Client: The target is a Calx-beta domain-containing protein from Chitinophaga, possibly just one domain of it, and the binder is a nanobody.

Target sequence: MPYKPYLLILCALAIMSGSCKKKNGPGGTVIPPPAPEAELVVSVPNINLNSDVNAAQGPTLTVTMKITSTPLPAQGVNIVVTVLDPAGVPIPQNAVTTITGDTITVTIIGLPSLKVADVTITVTSKAKPTNTKTYKFGVMNKTP

Starting nanobody: EVQLVESGGGLVQAGGSLRLSCVASGIGANLDYMAWYRQPPGNERDWVATIFDGKTYYADSVKGRFTVSRDNAKNTLYLQMNSLEPEDTATYYCWDMLKDIWGQGTLVTVSS

This is the structural model for those sequences.
């Protein structure tokens, strides 16, 4: 029990603080600087960015994106997808997004028949929200 | 972090006017990619207006009565609402489309 003890309880605290009879540690703790996070660079190889020439063969389109900057953000990225029909109405997206390593797969839904929809995809570092990139393109669902 | 705060709601008689404001605070909101939605009491949130890449779009029910504008120096998006009708009664929200961030809303009540 005690073991005048103190011991087990105090030793847990002592380990955290450096001992029950604490020797005060040196002033200040040296924390290593966080690793620098690279500015995001993303390739969108199956899309003509800033263009309306992209086509879908139905109401959905799969967009493949690859983060080419290194190192990858340590806590990952958030993806925001916005789609606008030609009347300016946002088309709801279920955010079907798969992220595996450096690869992001986005499935865009609700593309209106024979009309150009405006798409934006924003990739943002979870750890550094100012590290963000936005990609824009138009896409037509070619099916009646 | 970006935050959106709507203001300017209140009680107004039919035929009256209100101007709503959506102030964006934090790092660099882009006022060219914003929308206004409204939620009437007991109903789902409805689209009202969009500004996208600097172009403006309106729901048919508000076309000609509502106007979106912005003041980039003040980081503020506006919704000018004229010729208000009781059916315009709702909580109005602004939405930052690029960041997927919503404001808390401002209540507009239009009495007959």
């Amino acid at each position: 029990m005690p073991y005048k003890p103190y011991l087990l309880i105090l030793c847990a605290l002592a380990i955290m603080s450096g001992s029950c009879k604490k020797k005060n540690g040196p002033g200040g703790t040296v924390i290593p600087p966080p690793a620098p996070e690279a500015e995001l660079v993303v390739s969108v190889p199956n899309i003509n960015l800033n263009s309306d020439v992209n086509a879908a063969q139905g109401p959905t389109l799969t967009v493949t994106m690859k983060i080419t900057s290194t190192p990858l953000p340590a806590q990952g990225v958030n993806i925001v997808v916005t789609v606008l029909d030609p009347a300016g109405v946002p088309i709801p997206q279920n955010a079907v997004t798969t992220i595996t390593g450096d690869t992001i797969t986005v499935t865009i839904i609700g593309l209106p028949s024979l009309k150009v929809a405006d798409v934006t995809i924003t990739v943002t570092s979870k750890a550094k929200p100012t590290n963000t990139k936005t990609y824009k393109f138009g896409v037509m669902n070619k099916t009646p | 972090e970006v935050q959106l705060v709507e203001s300017g709601g209140g009680l107004v008689q039919a035929g009256g006017s209100l101007r709503l404001s959506c102030v964006a605070s934090g790092i660099g909101a882009n006022l060219d990619y914003m929308a206004w939605y409204r939620q009437p009491p007991g109903n789902e949130r409805d689209w009202v207006a969009t500004i996208f890449d600097g172009k403006t779009y309106y729901a048919d029910s508000v076309k000609g009565r509502f106007t979106v504008s912005r003041d980039n120096a003040k980081n503020t998006l506006y919704l000018q609402m004229n010729s208000l009708e009781p059916e315009d009664t709702a909580t109005y929200y602004c939405w930052d489309m690029l960041k997927d961030i919503w404001g808390q809303g401002t209540l507009v009540t239009v009495s007959s």

Where is the site?

Consultant: It spans target strands carrying V80, T82, L84, D118, T120 and K136, and a loop stretch from A87 to P92. Numbering is sequential along each chain, not an antibody scheme. Every structure and outcome here is computed, with nothing measured.

Client: What does Y33R do in the binder's CDR1?

Consultant: Y33 lies against target K136 and hydrogen-bonds to it. The variant ranks far lower than the parent sequence, meaning the best design so far. No reliable pose emerges, possibly because arginine brings a positive charge up to that lysine.

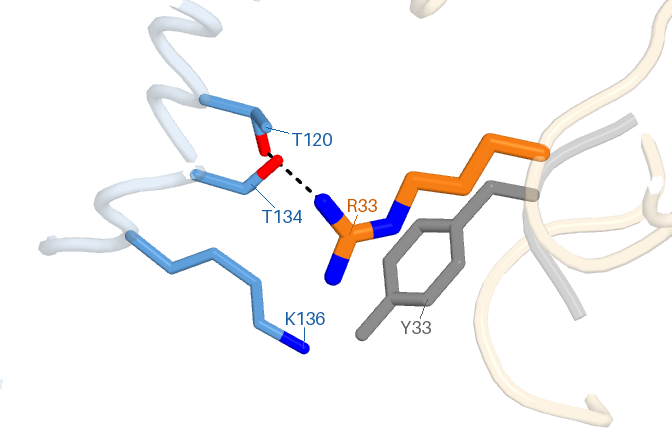
Y33R is shown near target T120, T134 and K136, with the old side chain gray, the new one orange and target residues blue. In every panel, a dashed line is a polar contact in that particular model; the text counts only contacts that most of the models share.

Client: How about D53G with Y57R, both in CDR2?

Consultant: D53 forms a salt bridge with target K136, while Y57 rests on target A87 and G88. The pair is expected to hurt badly, and the binder cannot be placed with confidence. Losing either the charge pairing or the loop contact could be responsible.

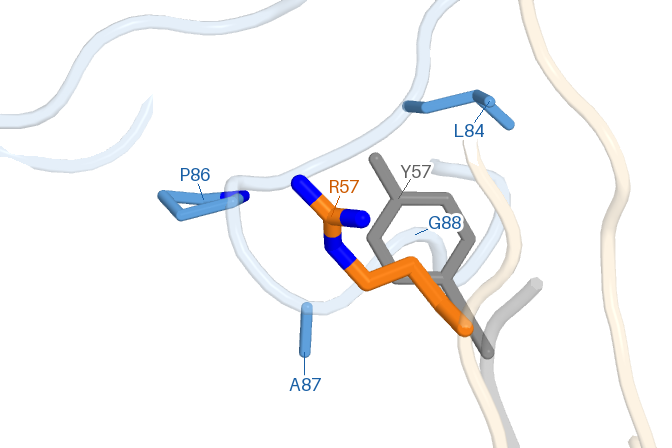
Y57R is shown with target L84, P86, A87 and G88.

Client: And F52R, also in CDR2?

Consultant: F52 sits against target L84, D118 and T120. The modelled interface improves, so R52 enters the parent sequence. Arginine still touches L84 and D118 and adds a salt bridge to D118, while binder Y37 gains contact with target P90. Its hydrocarbon stem and charged tip probably suit a patch where leucine adjoins aspartate.

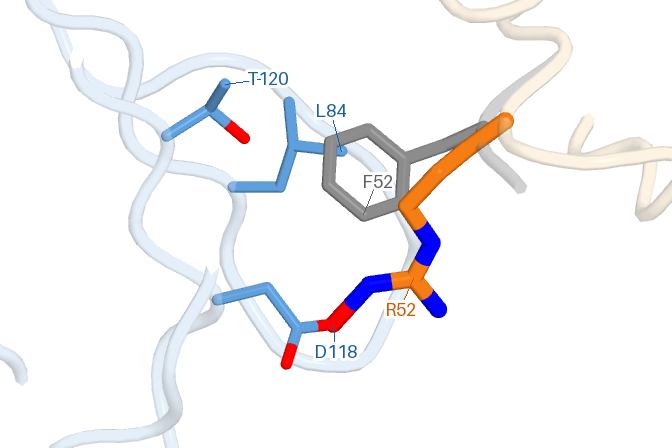
F52R is shown with target L84, D118 and T120.

Client: What happens with L98I in CDR3?

Consultant: L98 now only grazes target V80, T120, T122 and T134. This variant ranks much lower. Isoleucine contacts T122, and binder R52 gains a hydrogen bond to T120, so the contacts do not explain the drop.

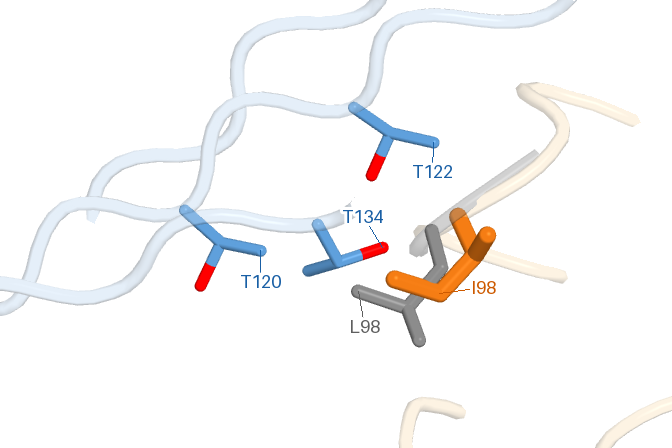
L98I is shown with target T120, T122 and T134.

Client: What about M97F, next door?

Consultant: M97 touches target T82 and hydrogen-bonds to it through its own backbone. The replacement is expected to help greatly and is carried forward. F97 reaches target T82, L84 and P90, suggesting that a broad ring covers this largely nonpolar patch better than flexible methionine.

The pose also shifts. Binder Y33 now meets target V80 and T82, and binder W47 trades target P90 for A87. Binder I27 and Y37 leave target T130 and P90, respectively.

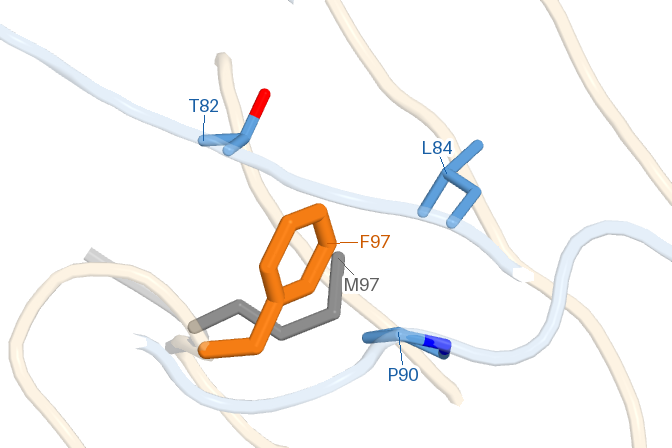
M97F is shown with target T82, L84 and P90, with the old binder laid onto the new pose.

Client: How does L98I fare with F97 present?

Consultant: In this pose L98 leans on target V80. The ranking is essentially unchanged, and leucine stays. I98 touches target V80 and T82. Binder R52 swaps its hydrogen bond to the T82 backbone for packing, and binder F97 loses target L84, so gains and losses may cancel. The same replacement can fare differently once its surroundings change.

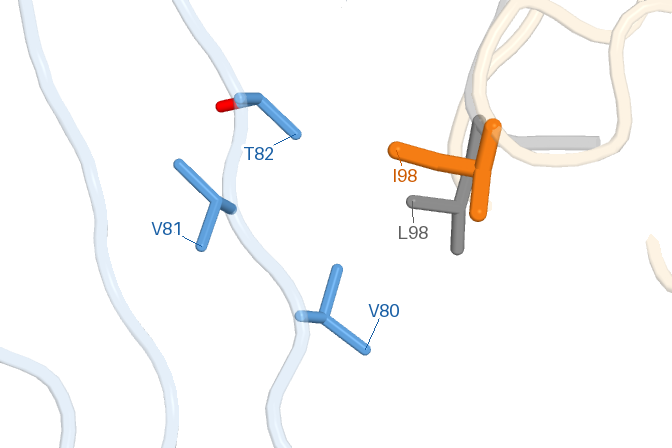
L98I is shown with target V80, V81 and T82.

Client: What does Y57D do in CDR2?

Consultant: Y57 covers target L84 and G88. The modelled interface deteriorates sharply. Aspartate keeps only G88, probably because it is too short and polar to cover the leucine. Its charge may also be unwelcome in the neighbourhood of target D118.

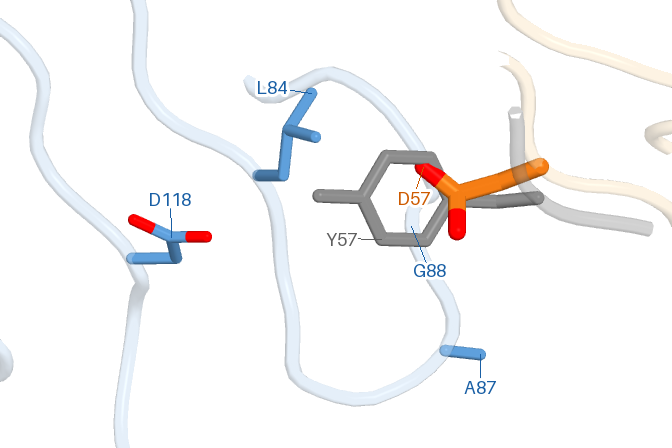
Y57D is shown with target L84, A87, G88 and D118.

Client: And Y33I in CDR1?

Consultant: Y33 rests on target V80 and T82. With isoleucine, the design ranks far lower and has no dependable pose. Hydrophobicity alone seems insufficient here, and a branched side chain may fit poorly where a flat ring lies.

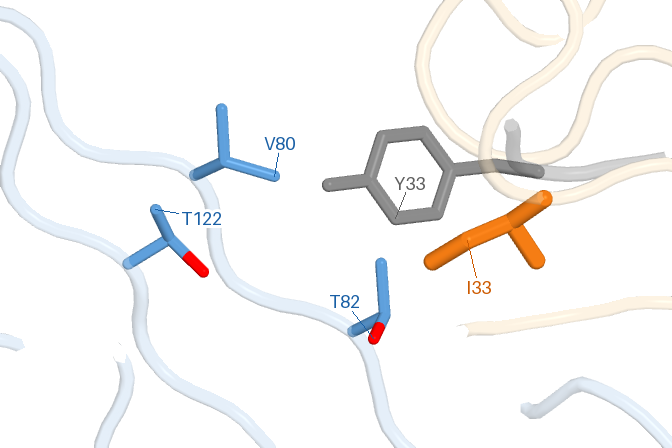
Y33I is shown with target V80, T82 and T122, with the variant laid onto the earlier design's pose.

Client: What about R52N in CDR2?

Consultant: R52 hydrogen-bonds to the target backbone at T82 and D118 and to the side chains of T82 and T120. It also touches target L84 and forms the D118 salt bridge, though the like charge of target K136 is close. The variant ranks lower. Asparagine retains only the L84 contact, presumably lacking the reach and charge for that polar network.

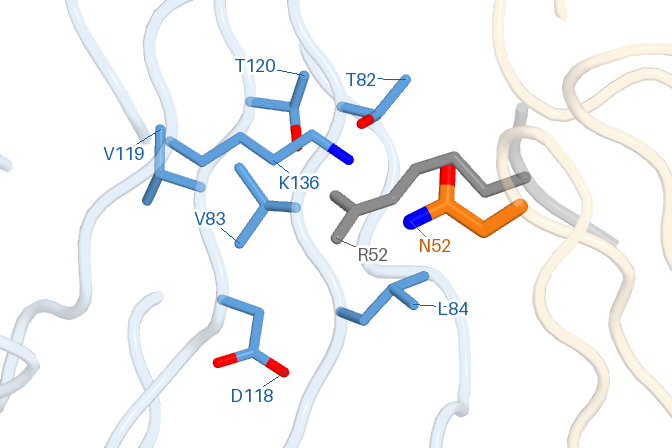
R52N is shown with target residues including T82, L84, D118, T120 and K136.

Client: And R52Y at the same position?

Consultant: It replaces the same arginine, with its links to target T82, L84, D118 and T120. This is expected to hurt severely, and no trustworthy pose results. Tyrosine can hydrogen-bond, but it cannot supply the salt bridge, and its rigid ring may not fit the shifted interface.

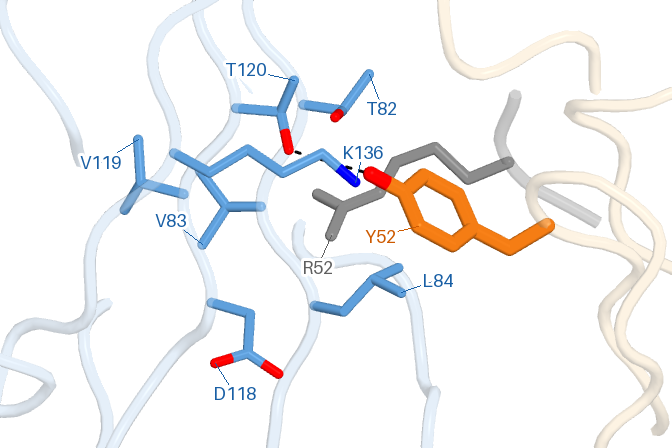
R52Y is shown with target residues including T82, L84, D118, T120 and K136.

Client: How does T50I fare, also in CDR2?

Consultant: T50 contacts target L84 and P90 and hydrogen-bonds to the backbone of target G88. The variant ranks far below the parent sequence, with its placement uncertain. Isoleucine keeps threonine's branching but is larger and has no hydroxyl, so crowding or the missing hydrogen bond could be the cause.

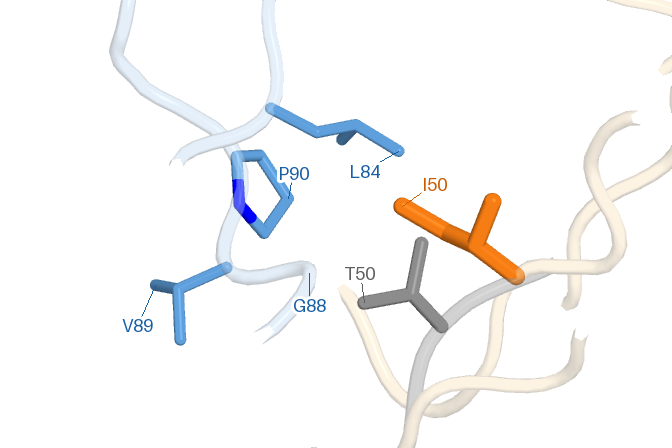
T50I is shown with target L84, G88, V89 and P90.

Client: What does Y33V do in CDR1?

Consultant: The tyrosine still lies on target V80 and T82. The modelled interface deteriorates greatly. The binder adopts a different pose, with V33 against target V116 and M140, which suggests that a small branched residue cannot support the previous arrangement.

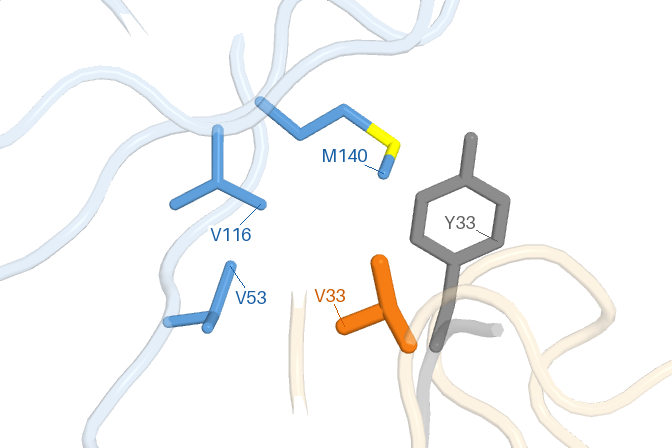
Y33V is shown with target V53, V116 and M140, with the old binder laid onto the new pose.

Client: What about Y33H in CDR1 together with L98G in CDR3?

Consultant: Y33 touches target V80 and T82, and L98 also touches V80. This variant ranks higher, and both replacements join the parent sequence. H33 rests on T82, while G98 only brushes V80 and T82. Binder W47 loses target A87, and binder T50 loses target P90.

These sparser contacts do not explain the gain. Histidine may preserve a useful flat ring while glycine relaxes CDR3, but neither can be credited alone.

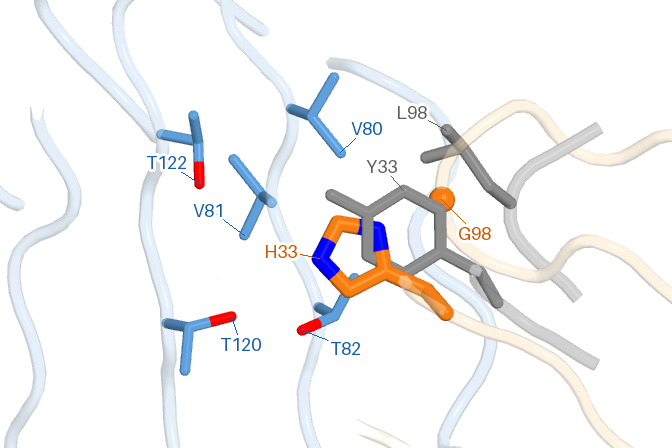
Y33H and L98G are shown with target V80, V81, T82, T120 and T122.

Client: And T50E with D53E in CDR2?

Consultant: T50 contacts target L84 and hydrogen-bonds to the target's G88 backbone, whereas D53 scarcely reaches target T120 and K136. Together the replacements are expected to hurt greatly, and no convincing pose appears. A long, charged glutamate may be hard to fit in place of T50, although the two effects cannot be separated.

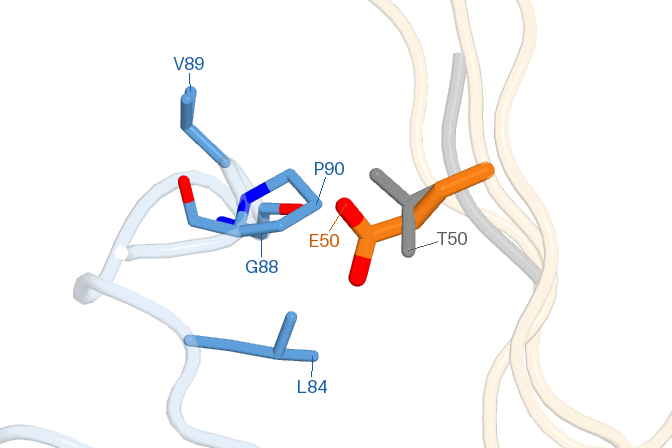
T50E is shown with target L84, G88, V89 and P90, with the variant laid onto the earlier design's pose.

Client: What happens with R52M in CDR2 and G98M in CDR3?

Consultant: R52 hydrogen-bonds to target T82 and D118, pairs with the charge of D118, and lies against target L84 and T120. G98 skims target V80 and T82. The variant ranks much lower. M52 keeps only L84, M98 meets V80, and binder T50 loses L84. Losing arginine's polar network is a plausible cause, as with R52N, but G98M may contribute.

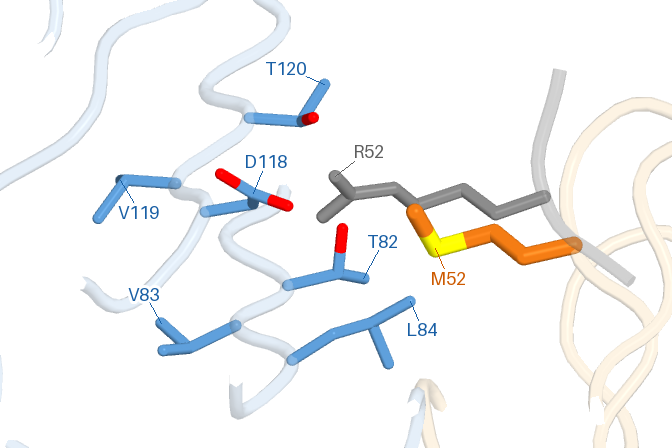
R52M is shown with target residues including T82, L84, D118 and T120.

Client: Which design is best overall?

Consultant: The one carrying Y33H, F52R, M97F and L98G. It ranks far higher than the start, and its interface is predicted with confidence.

Final sequence: EVQLVESGGGLVQAGGSLRLSCVASGIGANLDHMAWYRQPPGNERDWVATIRDGKTYYADSVKGRFTVSRDNAKNTLYLQMNSLEPEDTATYYCWDFGKDIWGQGTLVTVSS

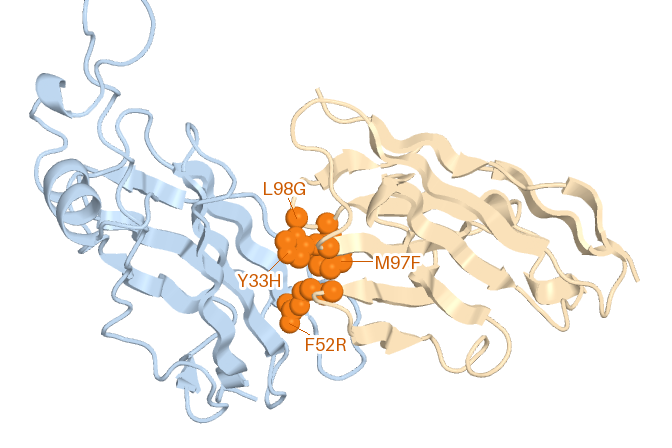
The whole final complex is shown with the target pale blue, the binder pale orange and the side chains that differ from the start as orange spheres.

Client: What does this target want from a binder?

Consultant: The predictions favor arginine at binder position 52, pairing with target D118 and hydrogen-bonding to the strands, and phenylalanine at 97, covering target T82, L84 and P90. They also favor a small hydroxyl-bearing threonine at 50, bonded to the target's G88 backbone, and tyrosine at 57, lying across target L84, A87 and G88. Binder W47 and W95 also contact the target loop, though no variant tests them.

At binder position 33 a flat ring appears preferable, with histidine supported only alongside glycine at 98. The predictions argue against arginine or branched aliphatic residues at 33, isoleucine at 50, aspartate at 57, and giving up the long, positively charged side chain at 52.